# Residue replacements in a minibinder against a phage replisome organizer domain

The target was a bacterial phage replisome organizer N-terminal domain-containing protein.

Target sequence: MKLKTTMFDDEKIKLIQSMPEADAILVIWIRLLVLAGKTNDEGLIYIQRNMPYTEEMLATLFSKPVNVVRLALMTLQQFNMIDLNEDGLIAIENWDKHQ

Starting binder sequence: SRERQRSQLEGLFDVLLRIIDAKVARFERGLRDGSASREELIADLESILDFVEAAEELLEVIGERIFTPEERRRLEERLARVRREAEAYLRELQ

Here is the predicted structure of the unmutated complex.
């Protein structure tokens, strides 16, 4: 049998699973996918044009402490699972990479 | 592009399901062999429910874009079973 999907056997998922707050980081990633789906704009995440979610808004929506959300965003960005610009706009990496 | 986006979303959802399955397996081992404390078992169940809720929300938002009605129904039933079992264990442990 060939290897499983790269995402589940991916070194980045296993590395995240070894970290403190691994479960929170991973579930936050999934909840960001939900927000990207609701935004419905090629993986971008915002409330309305020019109004990204703040860390405190995400903490409220995800029922997580803001310091955990901040850690999750930094970690996910470091692993290239999301992109985060200077204004706080979040984009899911590889949401639609074939344009 | 729509077919590629659908394939990527299916892959992401598969990762979520595999995380849930792994957490269920971990919980069941901790319960079966007595190696996990009550607090650890409760934390595991709360984590499972957190991921299940996230998966249910994801399916609600994008499910019709990537799954047939039959596939969606099957996934919803799978998630509901995990939810019911986890909730039952929580009631017993609390």
């Amino acid at each position: 049998m060939k290897l499983k999907t790269t995402m589940f056997d991916d070194e980045k998922i296993k590395l995240i699973q070894s970290m403190p707050e691994a479960d929170a980081i991973l579930v936050i990633w999934i909840r960001l996918l939900v927000l990207a789906g609701k935004t419905n704009d090629e993986g971008l995440i915002y409330i309305q044009r020019n109004m990204p979610y703040t860390e405190e808004m995400l903490a409220t929506l995800f029922s997580k402490p803001v310091n955990v959300v901040r850690l999750a965003l930094m970690t996910l960005q470091q692993f290239n699972m999301i992109d985060l610009n200077e204004d706080g706009l979040i984009a899911i990496e590889n949401w639609d990479k074939h344009q | 592009s729509r077919e590629r986006q659908r394939s990527q979303l299916e892959g992401l959802f598969d990762v979520l399901l595999r995380i849930i399955d792994a957490k269920v397996a971990r919980f069941e081992r901790g319960l079966r062999d007595g190696s996990a404390s009550r607090e650890e078992l409760i934390a595991d169940l709360e984590s499972i429910l957190d991921f299940v809720e996230a998966a249910e929300e994801l399916l609600e938002v994008i499910g019709e874009r990537i799954f047939t009605p039959e596939e969606r129904r099957r996934l919803e039933e799978r998630l509901a079973r995990v939810r019911r079992e986890a909730e039952a264990y929580l009631r017993e442990l609390q």

All structures, and every verdict on whether binding rose, fell or held steady, came from computation rather than measurement.

## 1. Binder positions 12 and 60

Changing leucine 12 to alanine and glutamate 60 to aspartate gave a design that outperformed the starting binder in silico. In the first helix, Ala12 kept leucine's contact with target Trp29 but lost Leu33. Position 60, in the second helix, had no stable contact in either form.

The binder shifted: its Gln8 gained packing against target Thr6 and Met7 and a hydrogen bond to the Met7 backbone, while its Arg4 left target His98. The smaller alanine may have let the helix resettle, but neither replacement was tested alone. Both were carried forward.

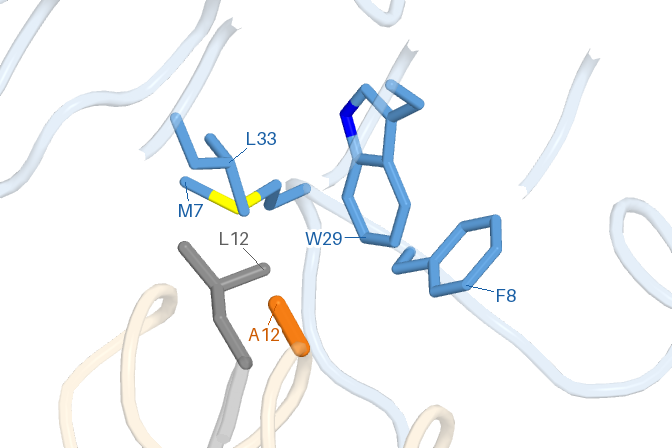
Leucine 12 to alanine, with the old side chain gray, the new one orange, and target Met7, Phe8, Trp29 and Leu33 blue. The close-ups each come from a single predicted structure, whose polar contacts are dashed; the text follows the consensus of the predictions, so the two can differ.

## 2. Binder position 4

With arginine 4 changed to glycine, the binder was predicted to bind more tightly than the running best. Arg4 had been left without a steady partner, and Gly4 only grazed the target loop from Trp95 to His98. However, binder Ser1 gained hydrogen bonds to target Asp96 and His98, and binder Gln5 packed against Trp95. Removing a long side chain probably let the binder's N-terminus settle against this loop. This design became the running best.

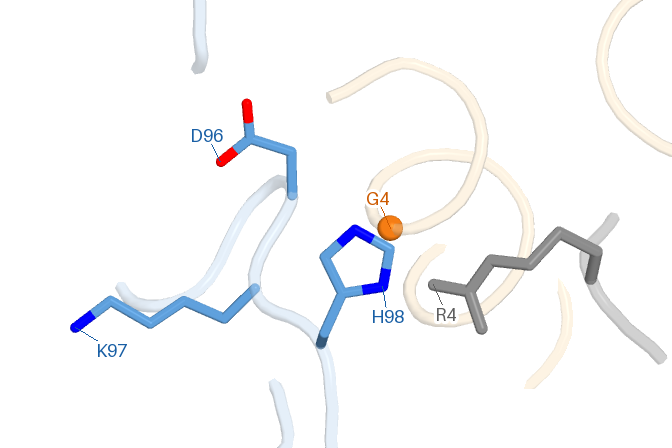
Arginine 4 to glycine near target Asp96, Lys97 and His98, with the old binder overlaid on the new pose.

## 3. Binder positions 5 and 15

Replacing glutamine 5 with methionine and valine 15 with phenylalanine put the design behind in the prediction. Met5 kept target Asp96 but lost Trp95. Phe15 added target Ile13, Leu26 and Trp29 to valine's contact with Phe8, yet binder Ser1 lost its hydrogen bonds. The extra hydrophobic contact apparently did not offset the losses, and neither replacement was kept.

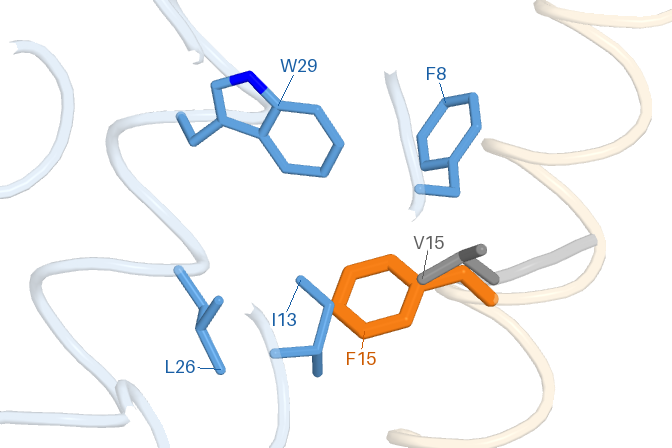
Valine 15 to phenylalanine, with target Phe8, Ile13, Leu26 and Trp29.

## 4. Binder positions 18 and 19

Arginine 18 to tyrosine, together with isoleucine 19 to phenylalanine, underperformed by a wide margin in silico. Tyr18 gave up the salt bridge to target Asp10 and only brushed Gln17. Phe19 packed against target Ile13, Gln17 and Leu26, where isoleucine had made little contact. The lost charge pair was a plausible cause, although the new ring could also have contributed.

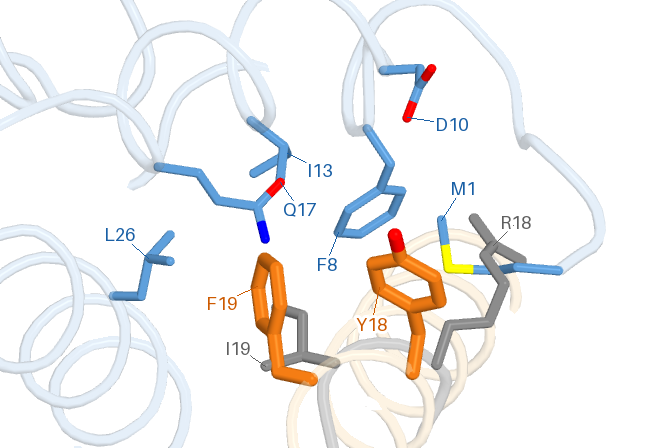
Arginine 18 to tyrosine and isoleucine 19 to phenylalanine, with target Asp10, Ile13, Gln17 and Leu26.

## 5. Binder position 5

On its own, glutamine 5 to methionine was predicted to bind more weakly. This time Met5 kept target Trp95 and lost Asp96, and binder Ser1 lost its hydrogen bond to His98. Methionine never held both of glutamine's partners, suggesting that a polar amide better suited this partly polar loop.

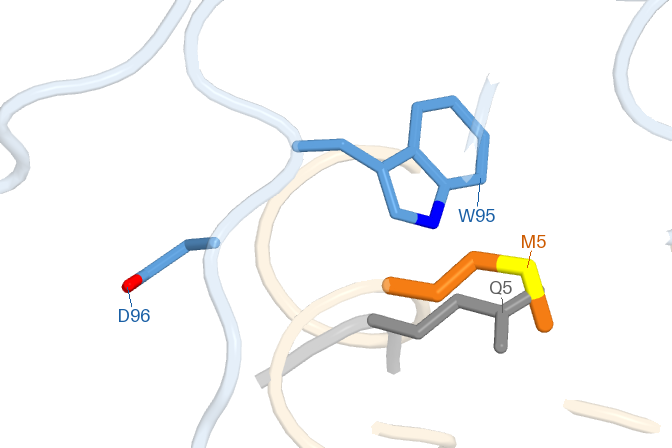
Glutamine 5 to methionine, with target Trp95 and Asp96.

## 6. Binder position 15

Valine 15 to phenylalanine also came out behind in the prediction when made alone. The ring reached target Ile13 and Leu26 but left Phe8, and binder Ser1, Gln5 and Gln8 each lost contacts. In both Phe15 designs, the added bulk may have disturbed the seating of the first helix.

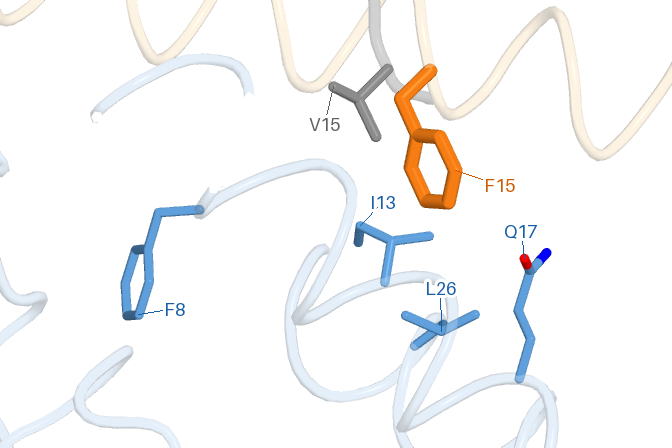
Valine 15 to phenylalanine, with target Phe8, Ile13, Gln17 and Leu26.

## 7. Binder position 61

Changing valine 61 to leucine led to weaker predicted binding. In the second helix, valine had rested against target Gly37 and Lys38, whereas leucine met Val34 and Gly37. Binder Gln8 also lost contact with target Thr5, Thr6 and Asn94. Glycine lets a helix approach closely, which may have favored the shorter valine.

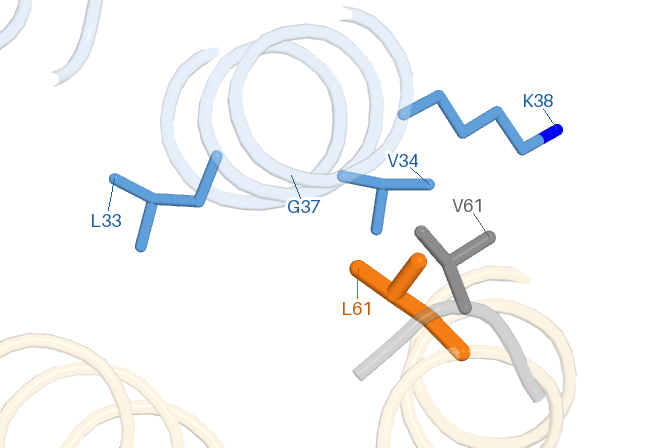
Valine 61 to leucine, with target Leu33, Val34, Gly37 and Lys38.

## 8. Binder positions 4 and 57

The design combining glycine 4 to aspartate with glutamate 57 to arginine underperformed in silico. Asp4 packed along target Asp96 to His98 and hydrogen-bonded to the His98 backbone, but binder Ser1 lost its bonds there. Glu57 had formed salt bridges with target Arg31 and Lys38, and Arg57 put a positive charge beside both. Repulsion was a likely factor, though the two replacements were not separated.

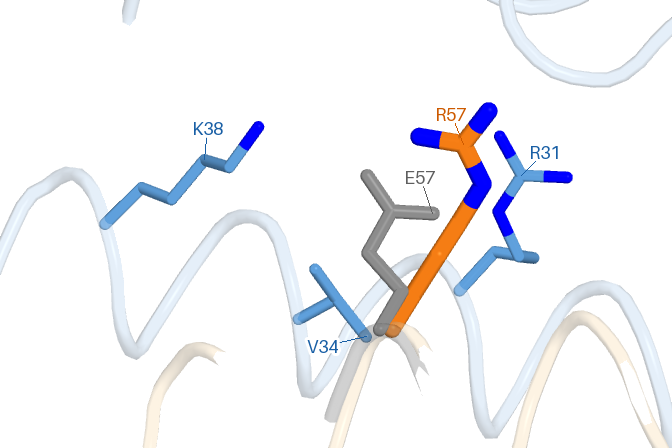
Glutamate 57 to arginine, with target Arg31, Val34 and Lys38.

## 9. Binder positions 18 and 58

With arginine 18 changed to methionine and leucine 58 to isoleucine, the binder was predicted to bind much more weakly. Uncharged Met18 lost the salt bridge to target Asp10 and found no other partner. Ile58 kept target Val34 but no longer reached Leu33. Either loss could have accounted for the drop.

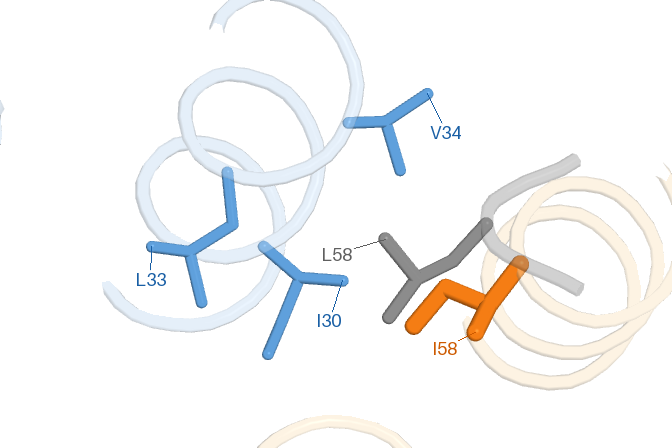
Leucine 58 to isoleucine, with target Ile30, Leu33 and Val34.

## 10. Binder positions 5 and 65

Glutamine 5 to tyrosine, paired with arginine 65 to tyrosine, came out far behind in the prediction. Tyr5 kept target Trp95 but traded Asp96 for Gly37. Arg65 had hydrogen-bonded to target Asn40 and the Gly37 backbone, whereas Tyr65 made no lasting contact. The rigid ring probably could not mimic arginine's long, flexible hydrogen-bond donor, but its share of the decline was unresolved.

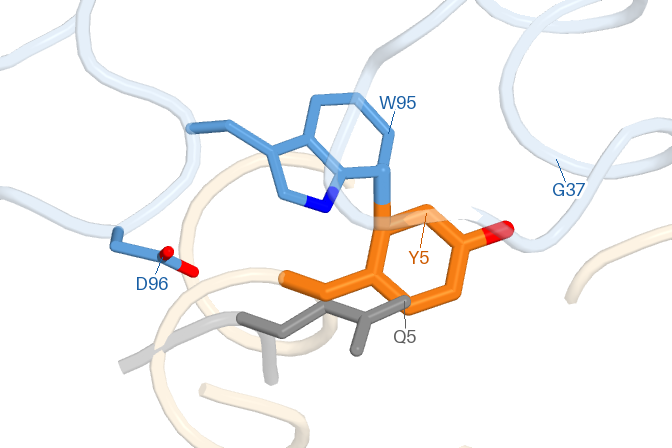
Glutamine 5 to tyrosine, with target Gly37, Trp95 and Asp96.

## 11. Binder positions 1 and 18

Replacing serine 1 with aspartate and arginine 18 with alanine produced a design that underperformed in silico. Asp1 lost serine's hydrogen bonds to target Asp96 and His98, perhaps because Asp96 repelled it. Ala18 could not pair with target Asp10. Every design lacking Arg18 had fallen behind, though each also carried a second replacement.

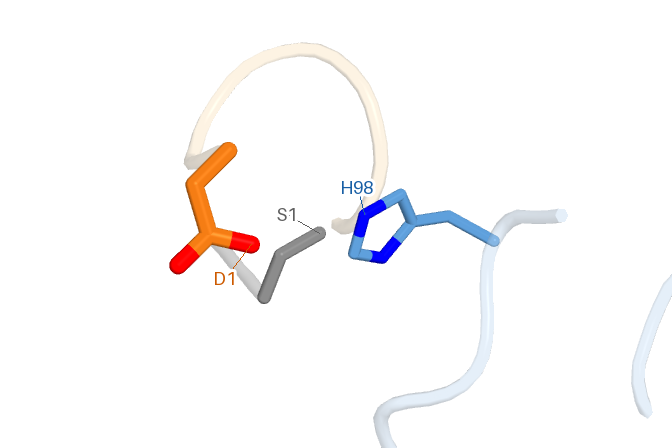
Serine 1 to aspartate near target His98, with the old binder overlaid on the new pose.

## 12. Binder position 53

Glutamate 53 to glutamine left predicted binding essentially unchanged and was not adopted. The salt bridge to target Arg31 faded to a glancing contact, and binder Glu57 lost its bridge to Lys38. Binder Asp50 and Glu57 still paired with Arg31, which may have made the charge at position 53 dispensable.

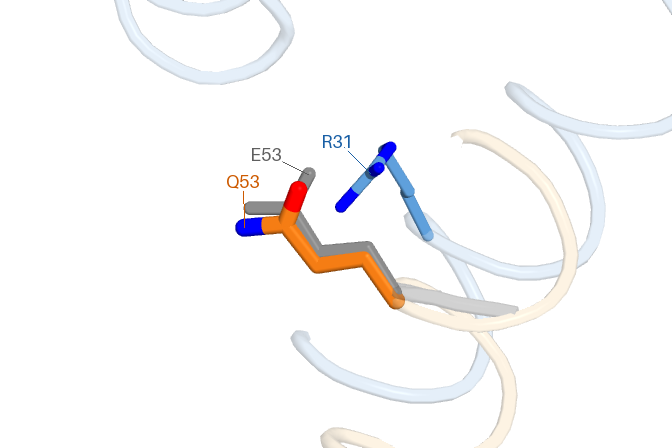
Glutamate 53 to glutamine, with target Arg31.

## 13. Binder position 8

After glutamine 8 was changed to methionine, the design came out about level in the prediction, and the running best stood. Gln8 had hydrogen-bonded to the backbone of target Thr5, Met7 and Lys97. In a shifted pose, Met8 packed against target Phe8, Asn94 and Trp95 and bonded to Lys97 through its own backbone. Binder Ser1 lost its hydrogen bonds, while binder Arg6 gained a backbone bond with target Gln99. The new contacts seemed to balance those lost.

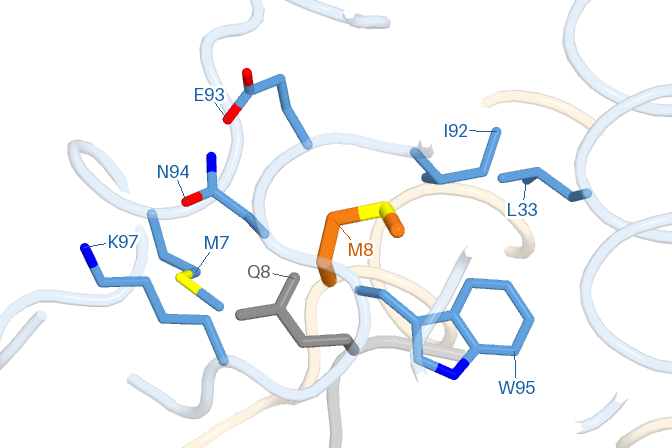
Glutamine 8 to methionine, with target Met7, Asn94, Trp95 and Lys97.

## 14. Binder positions 51 and 53

The binder carrying phenylalanine 51 to methionine and glutamate 53 to alanine was predicted to bind more weakly. Phe51 had covered target Asp23, Leu26 and Val27, but Met51 held only Val27. Ala53 lost the salt bridge to target Arg31. Since step 12 had tolerated losing that bridge, the missing ring was the likelier cause.

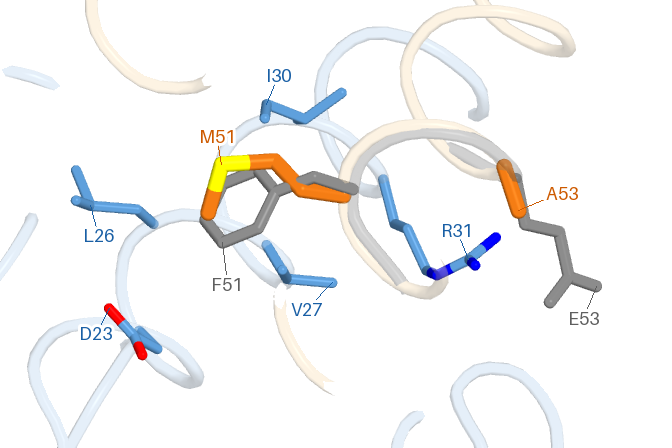
Phenylalanine 51 to methionine and glutamate 53 to alanine, with target Asp23, Leu26, Val27 and Arg31.

## 15. Binder position 58

Leucine 58 to isoleucine alone underperformed severely in silico. Leucine had packed against target Leu33 and Val34, whereas isoleucine merely skimmed Ile30 and Val34, and contacts at the binder's N-terminus rearranged. Isoleucine branches closer to the backbone and probably could not fill the same space. This replacement could therefore have explained step 9 without any effect from Met18.

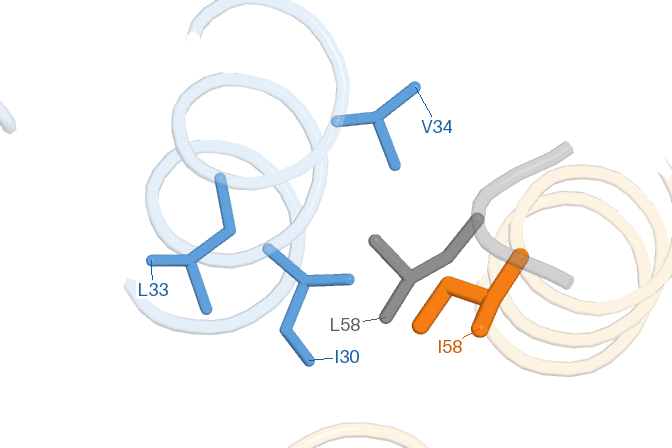
Leucine 58 to isoleucine, with target Ile30, Leu33 and Val34.

## 16. Binder position 51

By itself, phenylalanine 51 to methionine came out behind in the prediction. Met51 retained target Asp23 and Val27 but lost Leu26, as in step 14. The pose moved, and binder Ser1 lost its hydrogen bonds. A broad aromatic ring evidently covered this patch better than a slender, flexible chain.

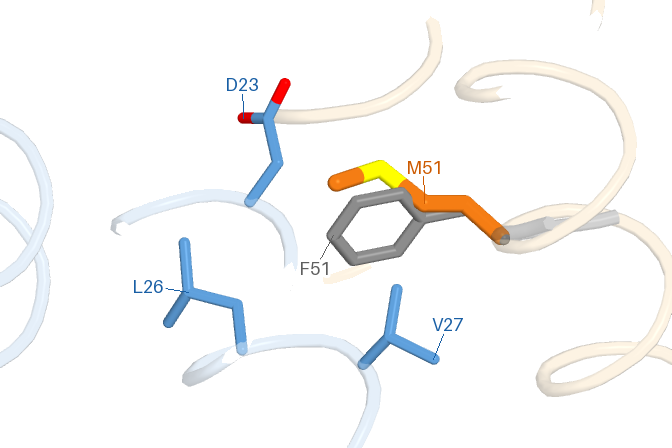
Phenylalanine 51 to methionine, with target Asp23, Leu26 and Val27.

## The final design and what the predictions favored

The best design overall came from step 2 and carried arginine 4 to glycine, leucine 12 to alanine and glutamate 60 to aspartate. It outperformed the starting binder in silico, with a confidently modelled interface.

Final binder sequence: SREGQRSQLEGAFDVLLRIIDAKVARFERGLRDGSASREELIADLESILDFVEAAEELLDVIGERIFTPEERRRLEERLARVRREAEAYLRELQ

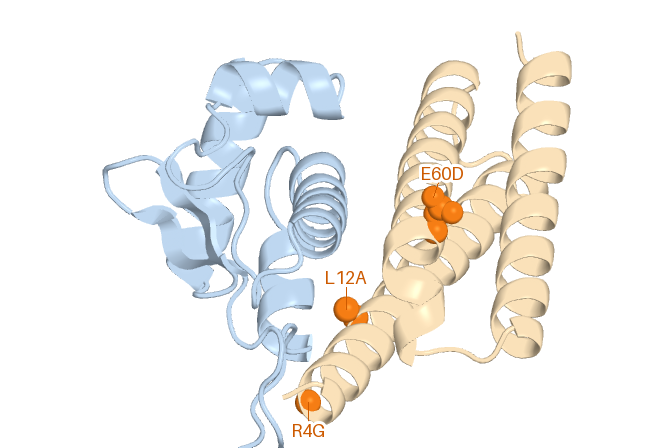
The final complex, with the target pale blue, the binder pale orange and the side chains that differ from the start as orange spheres.

Along the binder's second helix, the predictions favored closely fitted hydrophobic side chains: an aromatic ring at 51 over target Leu26 and Val27, leucine at 58 against Leu33 and Val34, and compact valine at 61 against Gly37. Along the first helix, they favored glycine at 4, glutamine at 5 beside target Trp95 and Asp96, and valine at 15 against Phe8. Alanine at 12 helped only as far as a paired replacement could show, and position 8 accepted glutamine or methionine.

Support for the surrounding polar contacts was less direct. The best design set binder Asp50 and Glu57 against target Arg31, Arg18 against Asp10, Arg65 against Asn40, and Ser1 against Asp96 and His98, while the charge at 53 appeared optional. The predictions argued against extra bulk at 15 or 61, methionine at 5 or 51, probably a positive charge at 57, and, most clearly, isoleucine in place of Leu58.